The nanobody covered a patch of β-strands and neighbouring loops on a Streptomyces anti-sigma factor antagonist. This surface mixed hydrophobic side chains with charged ones, offering both nonpolar contact and partners for hydrogen bonds and salt bridges.

Target sequence: MGTHHVTFGLRHRTMGDTLLLLPRGELDAWADQELFPRIADLLDRPGDPALSGVVVDLGAVTFLDAGGLRLLVRLRNRTCLSGTELRLARTPAKVRRVLRLSRLERTFTFLDEPRSPCDKASGRGVPA

Starting nanobody (VHH): EVQLVESGGGLVQAGGSLRLSCVASGITSLSYNMAWYRQPPGNERDWVATIVGDFTYYADSVKGRFTVSRDNAKNTLYLQMNSLEPEDTATYYCWDGKRKIWGQGTLVTVSS

Backbone model:
């Protein structure tokens, strides 16, 4: 353990019944550990209106490995259980390729698809 | 009951511009998640643009040429379409992401 530079971040905005999540940088196991609890807290906040949708804007993500996949899968599973629609926006080609090679692409909804929540969700996670 | 009505479509020469409107009735405010789709003749409905609050997202094919916006006082969603090309010919539909409803569509024809 030493001093390490953080290579990821998260911005968010709640706009009515929609939560916008804007992660940035390298989404790995450290990002999963640090960001998921923060996102879960945002999802669990009582609100008026209650959340009906989450958009994850991946445009600033530069890298994603198995840890980053786990973050996305946990988010998908959490939103599916609550009936909240999750959509991915501005997914970089390299991230989309990782999703495809991991056989997870079809389990997510992208902004270019008019889909309902959870119609592809299976609950499969990346091994820890 | 909530209805979405698109207008502003028509025939335009390539390189021209059009502004589409989608007026929502039967509600007090537009949904935060609204979108435009289009259906070219004989093809499936394709995504064009989405607005989430004040964040906007575009299909690659329209990026830089189309702008989605909203006027909450008028319950109206807009699509400004510039530098139109023949492949933009389609029926354009407004979609409400919260209520999961479609408008009736407005036809845009771009001639060469």

All structures and outcomes here were predicted by a model, and none was checked by experiment. Residues are numbered sequentially along each chain, not by an antibody scheme. Each step made substitutions in the baseline, the best binder up to that point.

## Step 1: Tyr32→Leu

The binder's Tyr32, in CDR1, lay against target Met15 and Gly16. I'd call Tyr32→Leu a predicted loser for binding the target. The variant could not be placed reliably, so its contacts were unknown. Leucine may have been a poor stand-in for a flat ring resting where a strand runs into a loop.

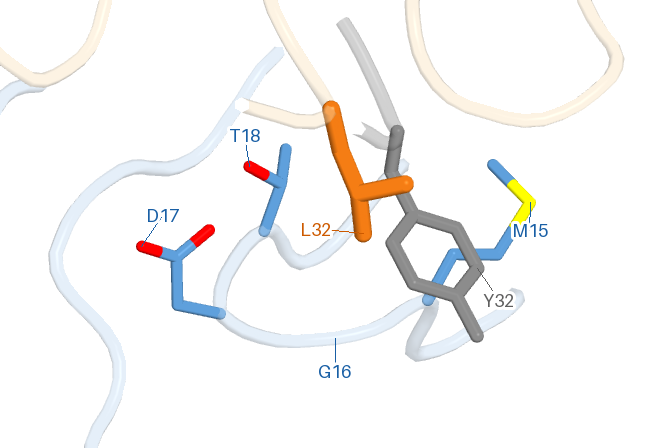
Tyr32→Leu near target Met15, Gly16, Asp17 and Thr18, with the old side chain gray, the new one orange and target residues blue. Only one of the repeated predictions is pictured each time, with dashes for its possible hydrogen bonds; some don't hold up in repeat predictions, and the text doesn't count them.

## Step 2: Tyr57→Leu

In CDR2, the binder's Tyr57 hydrogen-bonded to target Asp57 and nestled against that residue, Ala89, Arg90 and Leu111. Introducing Tyr57→Leu brought a predicted decline in binding. No dependable complex emerged. Leucine lacks both the hydroxyl and the broad ring, so it probably gave up polar and nonpolar contact together.

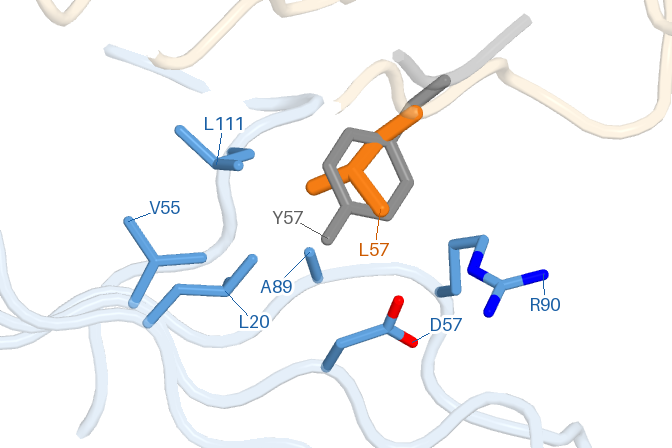
Tyr57→Leu among target Leu20, Val55, Asp57, Ala89, Arg90 and Leu111.

## Step 3: Phe55→Thr

The binder's Phe55, also in CDR2, rested on target Arg13, Met15 and Leu20. Phe55→Thr came out of the modelling as probably a worse binder, with an uncertain position on the target. Small, polar threonine was likely unable to cover the greasy patch formed by methionine, leucine and the arginine's carbon chain.

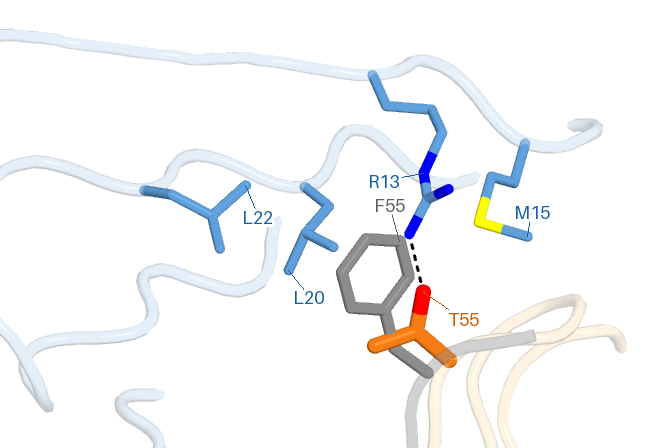
Phe55→Thr beside target Arg13, Met15, Leu20 and Leu22.

## Step 4: Thr50→His

Thr50 in the binder's CDR2 touched target Leu111. With Thr50→His, the binder was predicted to hold the target about as firmly. Histidine kept that contact, while binder Phe55 lost touch with target Arg13. The site apparently had room for a small ring without rewarding it, and the baseline kept threonine.

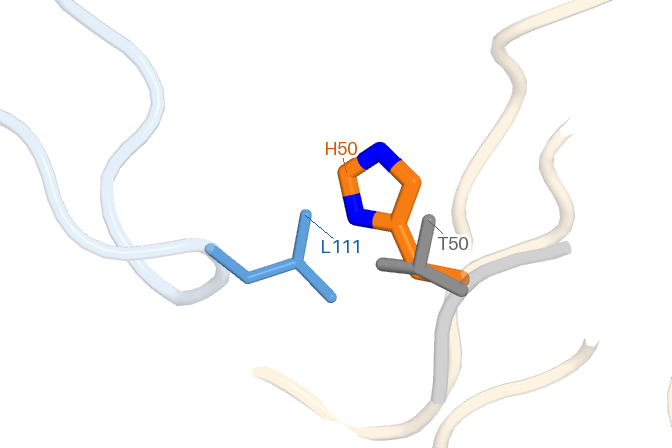
Thr50→His next to target Leu111.

## Step 5: Asp54→Gly and Phe55→Lys

These substitutions replaced CDR2 neighbours: Asp54, which formed a salt bridge with target Arg13, and Phe55, which covered target Arg13, Met15 and Leu20. Predicted binding showed a loss relative to the baseline, and the arrangement of the complex was unresolved. Removing an acid and adding a lysine beside the target's arginine could have turned attraction into repulsion. The ring was gone too, so neither substitution could be blamed alone.

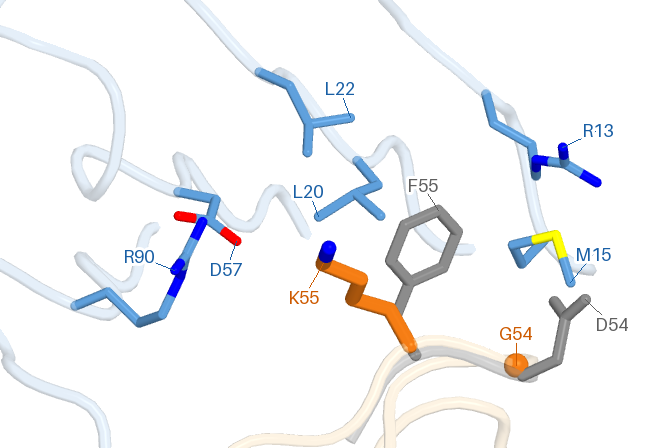
Asp54→Gly and Phe55→Lys with target Arg13, Met15, Leu20, Leu22, Asp57 and Arg90.

## Step 6: Phe55→Lys and Gly97→Phe

The binder's Phe55 was again exchanged on its hydrophobic patch, along with Gly97 in CDR3, which only grazed target Glu85. I'd call this pair a loser for predicted binding. The model found no trustworthy fit. Lysine at binder position 55 was a plausible cause, but the pairing left the effect of Phe97 unknown.

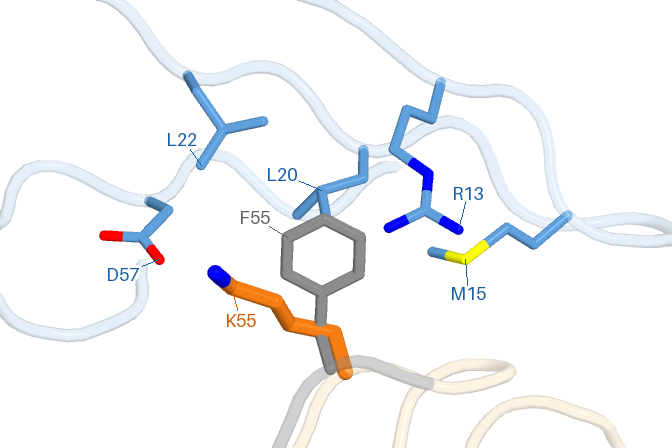
Phe55→Lys near target Arg13, Met15, Leu20, Leu22 and Asp57.

## Step 7: Asn33→Lys

Asn33 in the binder's CDR1 made only slight contact with target Thr18. Introducing Asn33→Lys led to a decline in computed binding, and the variant had no well-defined placement. Losing so light a contact hardly explained this. One possibility was that lysine brought its positive charge too close to target Arg87.

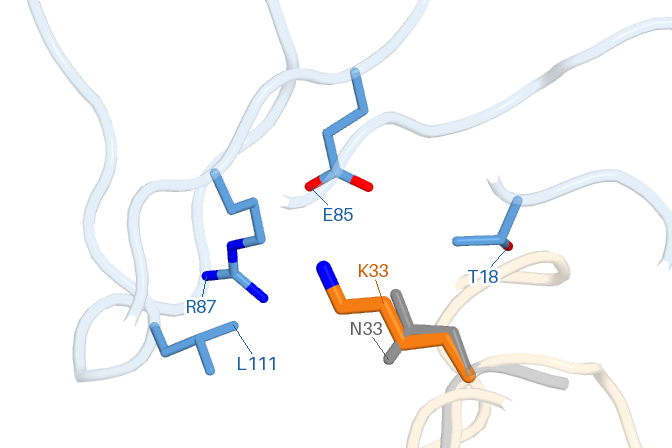
Asn33→Lys laid onto the earlier design's pose, with target Thr18, Glu85, Arg87 and Leu111.

## Step 8: Val52→Ile and Phe55→Lys

In the binder's CDR2, Val52 leaned on target Thr18, and Phe55 on target Arg13, Met15 and Leu20. The prediction for Val52→Ile with Phe55→Lys was probably a worse binder. Its contacts could not be read with confidence. Every pair containing Lys55 had now fared poorly, which cast suspicion on the lysine and said little about the isoleucine.

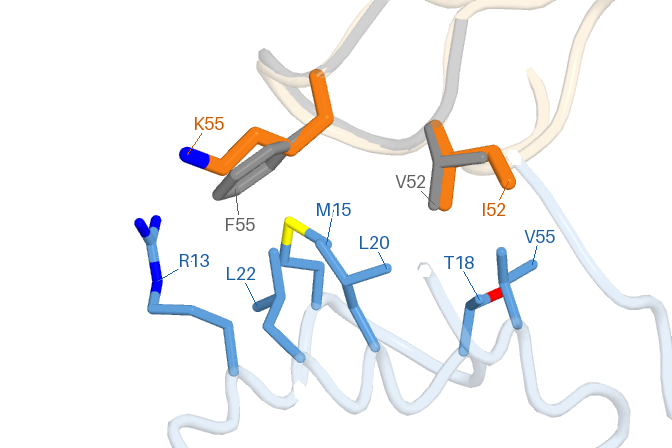
Val52→Ile and Phe55→Lys laid onto the earlier design's pose, with target Arg13, Met15, Thr18, Leu20, Leu22 and Val55.

## Step 9: Tyr32→Phe

This substitution removed just the hydroxyl from the binder's Tyr32, whose side chain met target Met15 and Gly16. With Tyr32→Phe, the modelled binder held the target less firmly and settled into no clear position. An aromatic ring alone was apparently not enough. The hydroxyl had shown no hydrogen bond to the target, so the contacts did not explain its importance.

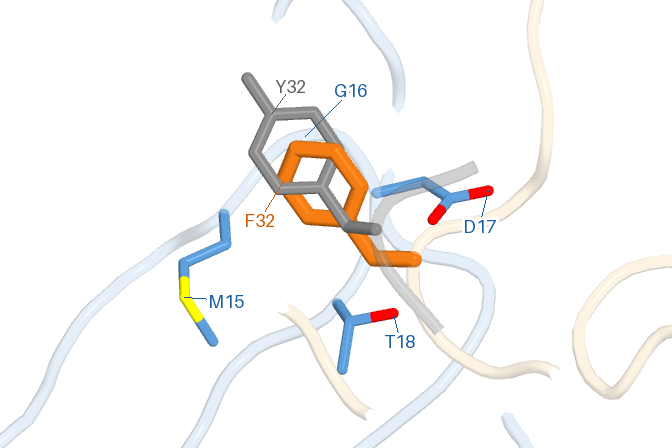
Tyr32→Phe beside target Met15, Gly16, Asp17 and Thr18.

## Step 10: Phe55→Tyr

Here a hydroxyl was added to the binder's Phe55, the ring over target Arg13, Met15 and Leu20. Computed binding for Phe55→Tyr was roughly at parity with the baseline. Tyrosine kept target Arg13 and Leu20 and traded Met15 for Leu22, while binder Asp54 lost its salt bridge to target Arg13. Set beside threonine and lysine, this suggested that the ring was what the patch needed. Phenylalanine stayed.

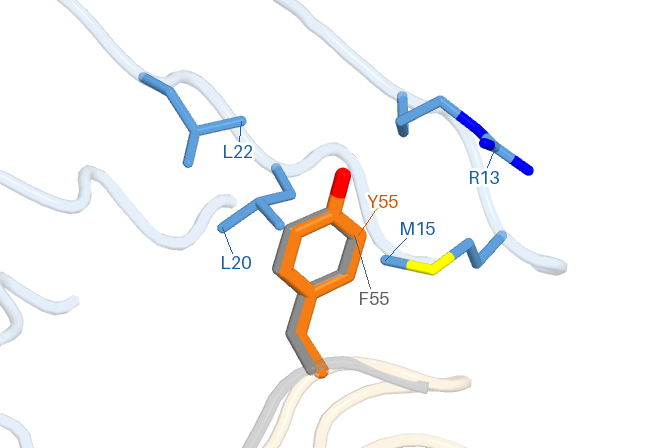
Phe55→Tyr with target Arg13, Met15, Leu20 and Leu22.

## Step 11: Tyr32→Arg and Gly97→Ile

The binder's Tyr32 lay along target Met15 and Gly16, and its Gly97 just brushed target Glu85. I'd call Tyr32→Arg with Gly97→Ile a predicted loser. The resulting complex was too uncertain to interpret. Since both earlier replacements of Tyr32 had hurt, losing it may have sufficed, although isoleucine could have contributed.

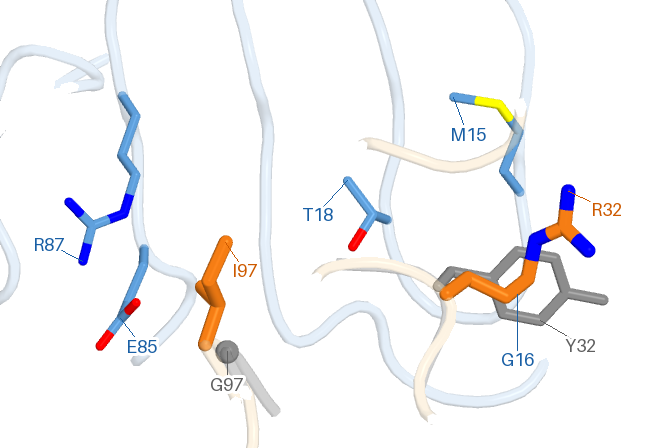
Tyr32→Arg and Gly97→Ile with target Met15, Gly16, Thr18, Glu85 and Arg87.

## Step 12: Tyr57→Arg

The binder's Tyr57 hydrogen-bonded to target Asp57 and also touched Ala89, Arg90 and Leu111. Introducing Tyr57→Arg gave a predicted drop in binding, with no convincing placement. Arginine could in principle pair with the aspartate, but it would also put a charge near target Arg90. Like leucine, it probably failed to reproduce tyrosine's combination of ring and hydroxyl.

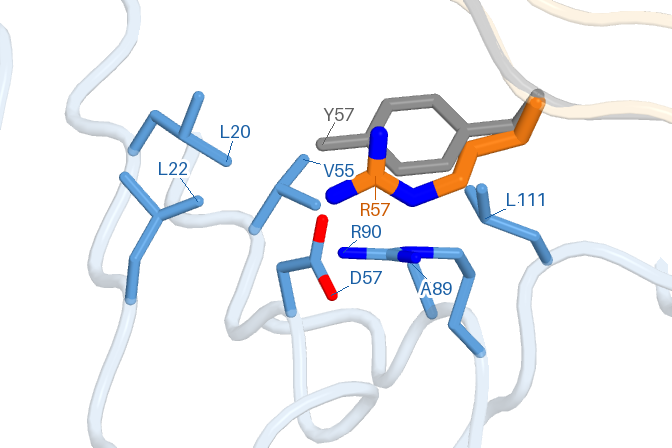
Tyr57→Arg laid onto the earlier design's pose, with target Leu20, Leu22, Val55, Asp57, Ala89, Arg90 and Leu111.

## Step 13: Asn33→Thr

The binder's Asn33 sat at the margin of contact with target Thr18. Asn33→Thr was modelled as probably a better binder and became the baseline. Threonine touched target Thr18 just as lightly. Elsewhere, binder Val52 gained contact with target Val55, and binder Trp47 lost contact with target Leu111. The benefit may have come from a small resettling of the interface, since the new side chain added no direct interaction.

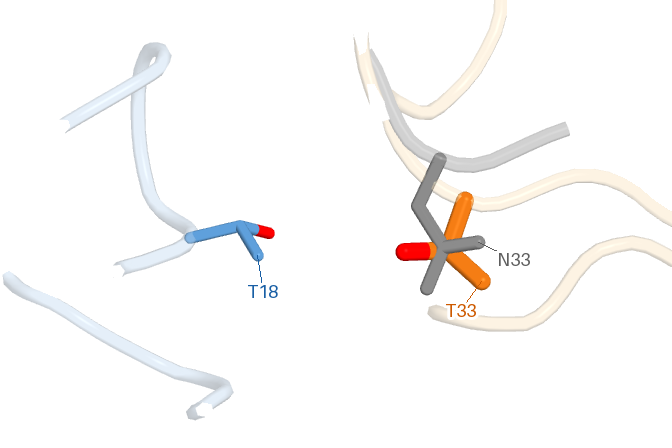
Asn33→Thr next to target Thr18.

## Step 14: Gly97→Gln

With no side chain, the binder's Gly97 scarcely reached target Glu85. With Gly97→Gln, the binder was predicted to hold the target more firmly, and the substitution was carried forward. Glutamine lay against target Arg87 and hydrogen-bonded to Glu85, Arg87 and the backbone of Pro114. Framework Tyr37 of the binder also gained a hydrogen bond to the backbone of target Asp112. An amide both donates and accepts hydrogen bonds, which likely suited a gap lined by opposite charges.

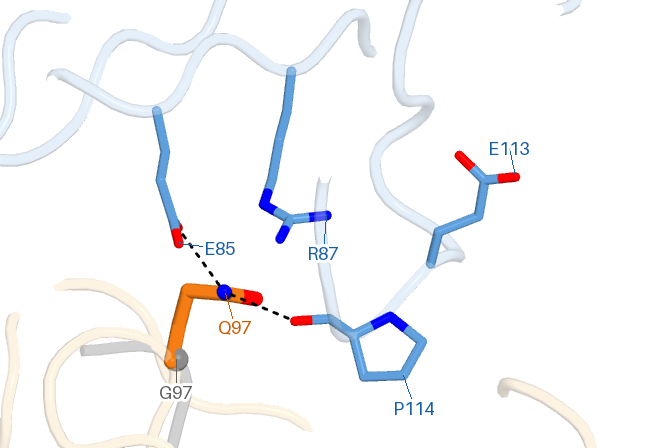
Gly97→Gln among target Glu85, Arg87, Glu113 and Pro114.

## Step 15: Thr50→Trp

The binder's Thr50 abutted target Leu111. For Thr50→Trp, the prediction was a large loss of binding relative to the baseline. No credible complex was obtained. Histidine had been tolerated here in the starting design, so tryptophan's double ring probably exceeded the available space, despite being a reasonable chemical match for leucine.

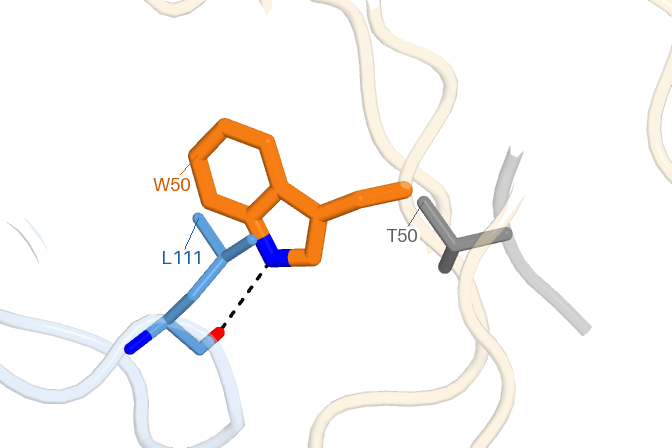
Thr50→Trp next to target Leu111.

## Step 16: Thr33→Gln and Val52→Ile

The binder's Thr33 skimmed target Thr18, while its Val52 rested against target Val55. I'd call Thr33→Gln with Val52→Ile a predicted winner, and both entered the baseline. Glutamine made fuller contact with target Thr18 and hydrogen-bonded to Arg87, and isoleucine kept the contact with target Val55. A neutral amide may have suited the arginine better than lysine had, and isoleucine may have filled more space, but the credit could not be divided. The result also supported Lys55 as the problem in step 8.

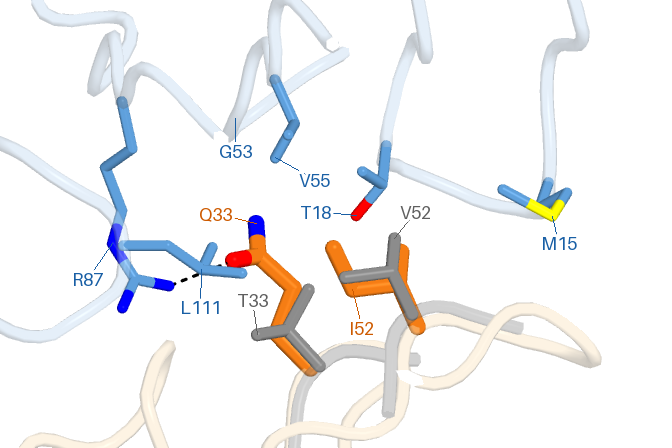
Thr33→Gln and Val52→Ile with target Met15, Thr18, Gly53, Val55, Arg87 and Leu111.

## Step 17: Lys100→His

In this baseline, the binder's CDR3 Lys100 formed salt bridges with target Glu85 and Asp119. Introducing Lys100→His produced a predicted improvement in binding, and it was kept. Histidine fitted against target Glu85 and Ser116, hydrogen-bonding to both and to the backbone of Pro114. Binder Lys98 gained contact with target Ser52. In exchange, binder Gln33 lost its contacts with target Thr18 and Arg87, and binder Gln97 lost its hydrogen bond to Arg87. A compact ring with close polar contacts may have been worth more than a flexible lysine's salt bridges.

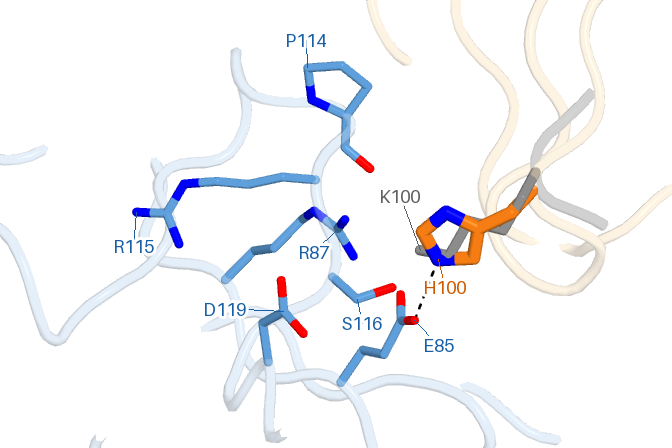
Lys100→His with target Glu85, Arg87, Pro114, Arg115, Ser116 and Asp119.

## The resulting design

The best design came from step 17 and differed from the start by Asn33→Gln, Val52→Ile, Gly97→Gln and Lys100→His. It was predicted to bind far better than the starting nanobody, with a confidently modelled interface.

Final sequence: EVQLVESGGGLVQAGGSLRLSCVASGITSLSYQMAWYRQPPGNERDWVATIIGDFTYYADSVKGRFTVSRDNAKNTLYLQMNSLEPEDTATYYCWDQKRHIWGQGTLVTVSS

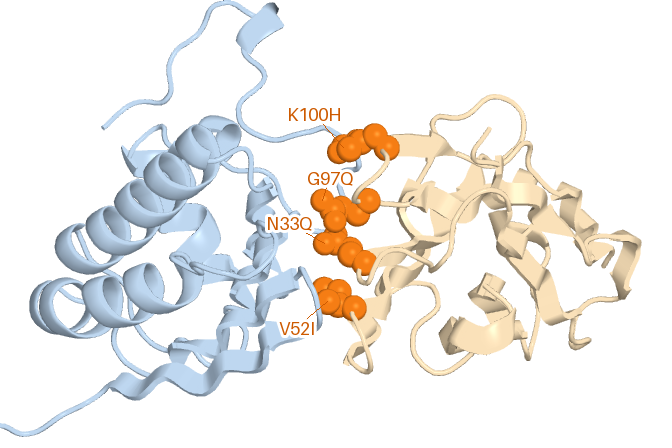
The whole final complex, with the target pale blue, the binder pale orange and side chains that differ from the start as orange spheres.

## What the predictions favored

The predictions favored keeping the binder's aromatic anchors: Tyr32 over target Met15 and Gly16, Phe55 over target Arg13, Met15 and Leu20, and Tyr57 at target Asp57 and its neighbours. Only tyrosine served at binder positions 32 and 57 among the residues tried, whereas position 55 accepted either phenylalanine or tyrosine. Between these anchors, binder Ile52 supplied a branched hydrophobic contact with target Thr18 and Val55, and a modest side chain at binder position 50 suited target Leu111.

In CDR3, the predictions favored versatile hydrogen-bonding side chains. Binder Gln97 ended up bonded to target Glu85 and the backbone of Ser52, while binder His100 engaged target Glu85, Pro114 and Ser116. Binder position 33 did well with neutral polar residues, though its direct contacts did not last. Further support came from binder Lys98, salt-bridged to target Asp17, and from binder Tyr37, Trp47, Trp95 and Trp102 around target Asp112 and Pro114, none of which was varied.

The binder changes to avoid, by these predictions, were replacing either anchoring tyrosine, removing the ring at position 55, placing lysine at position 33 and, above all, putting tryptophan at position 50.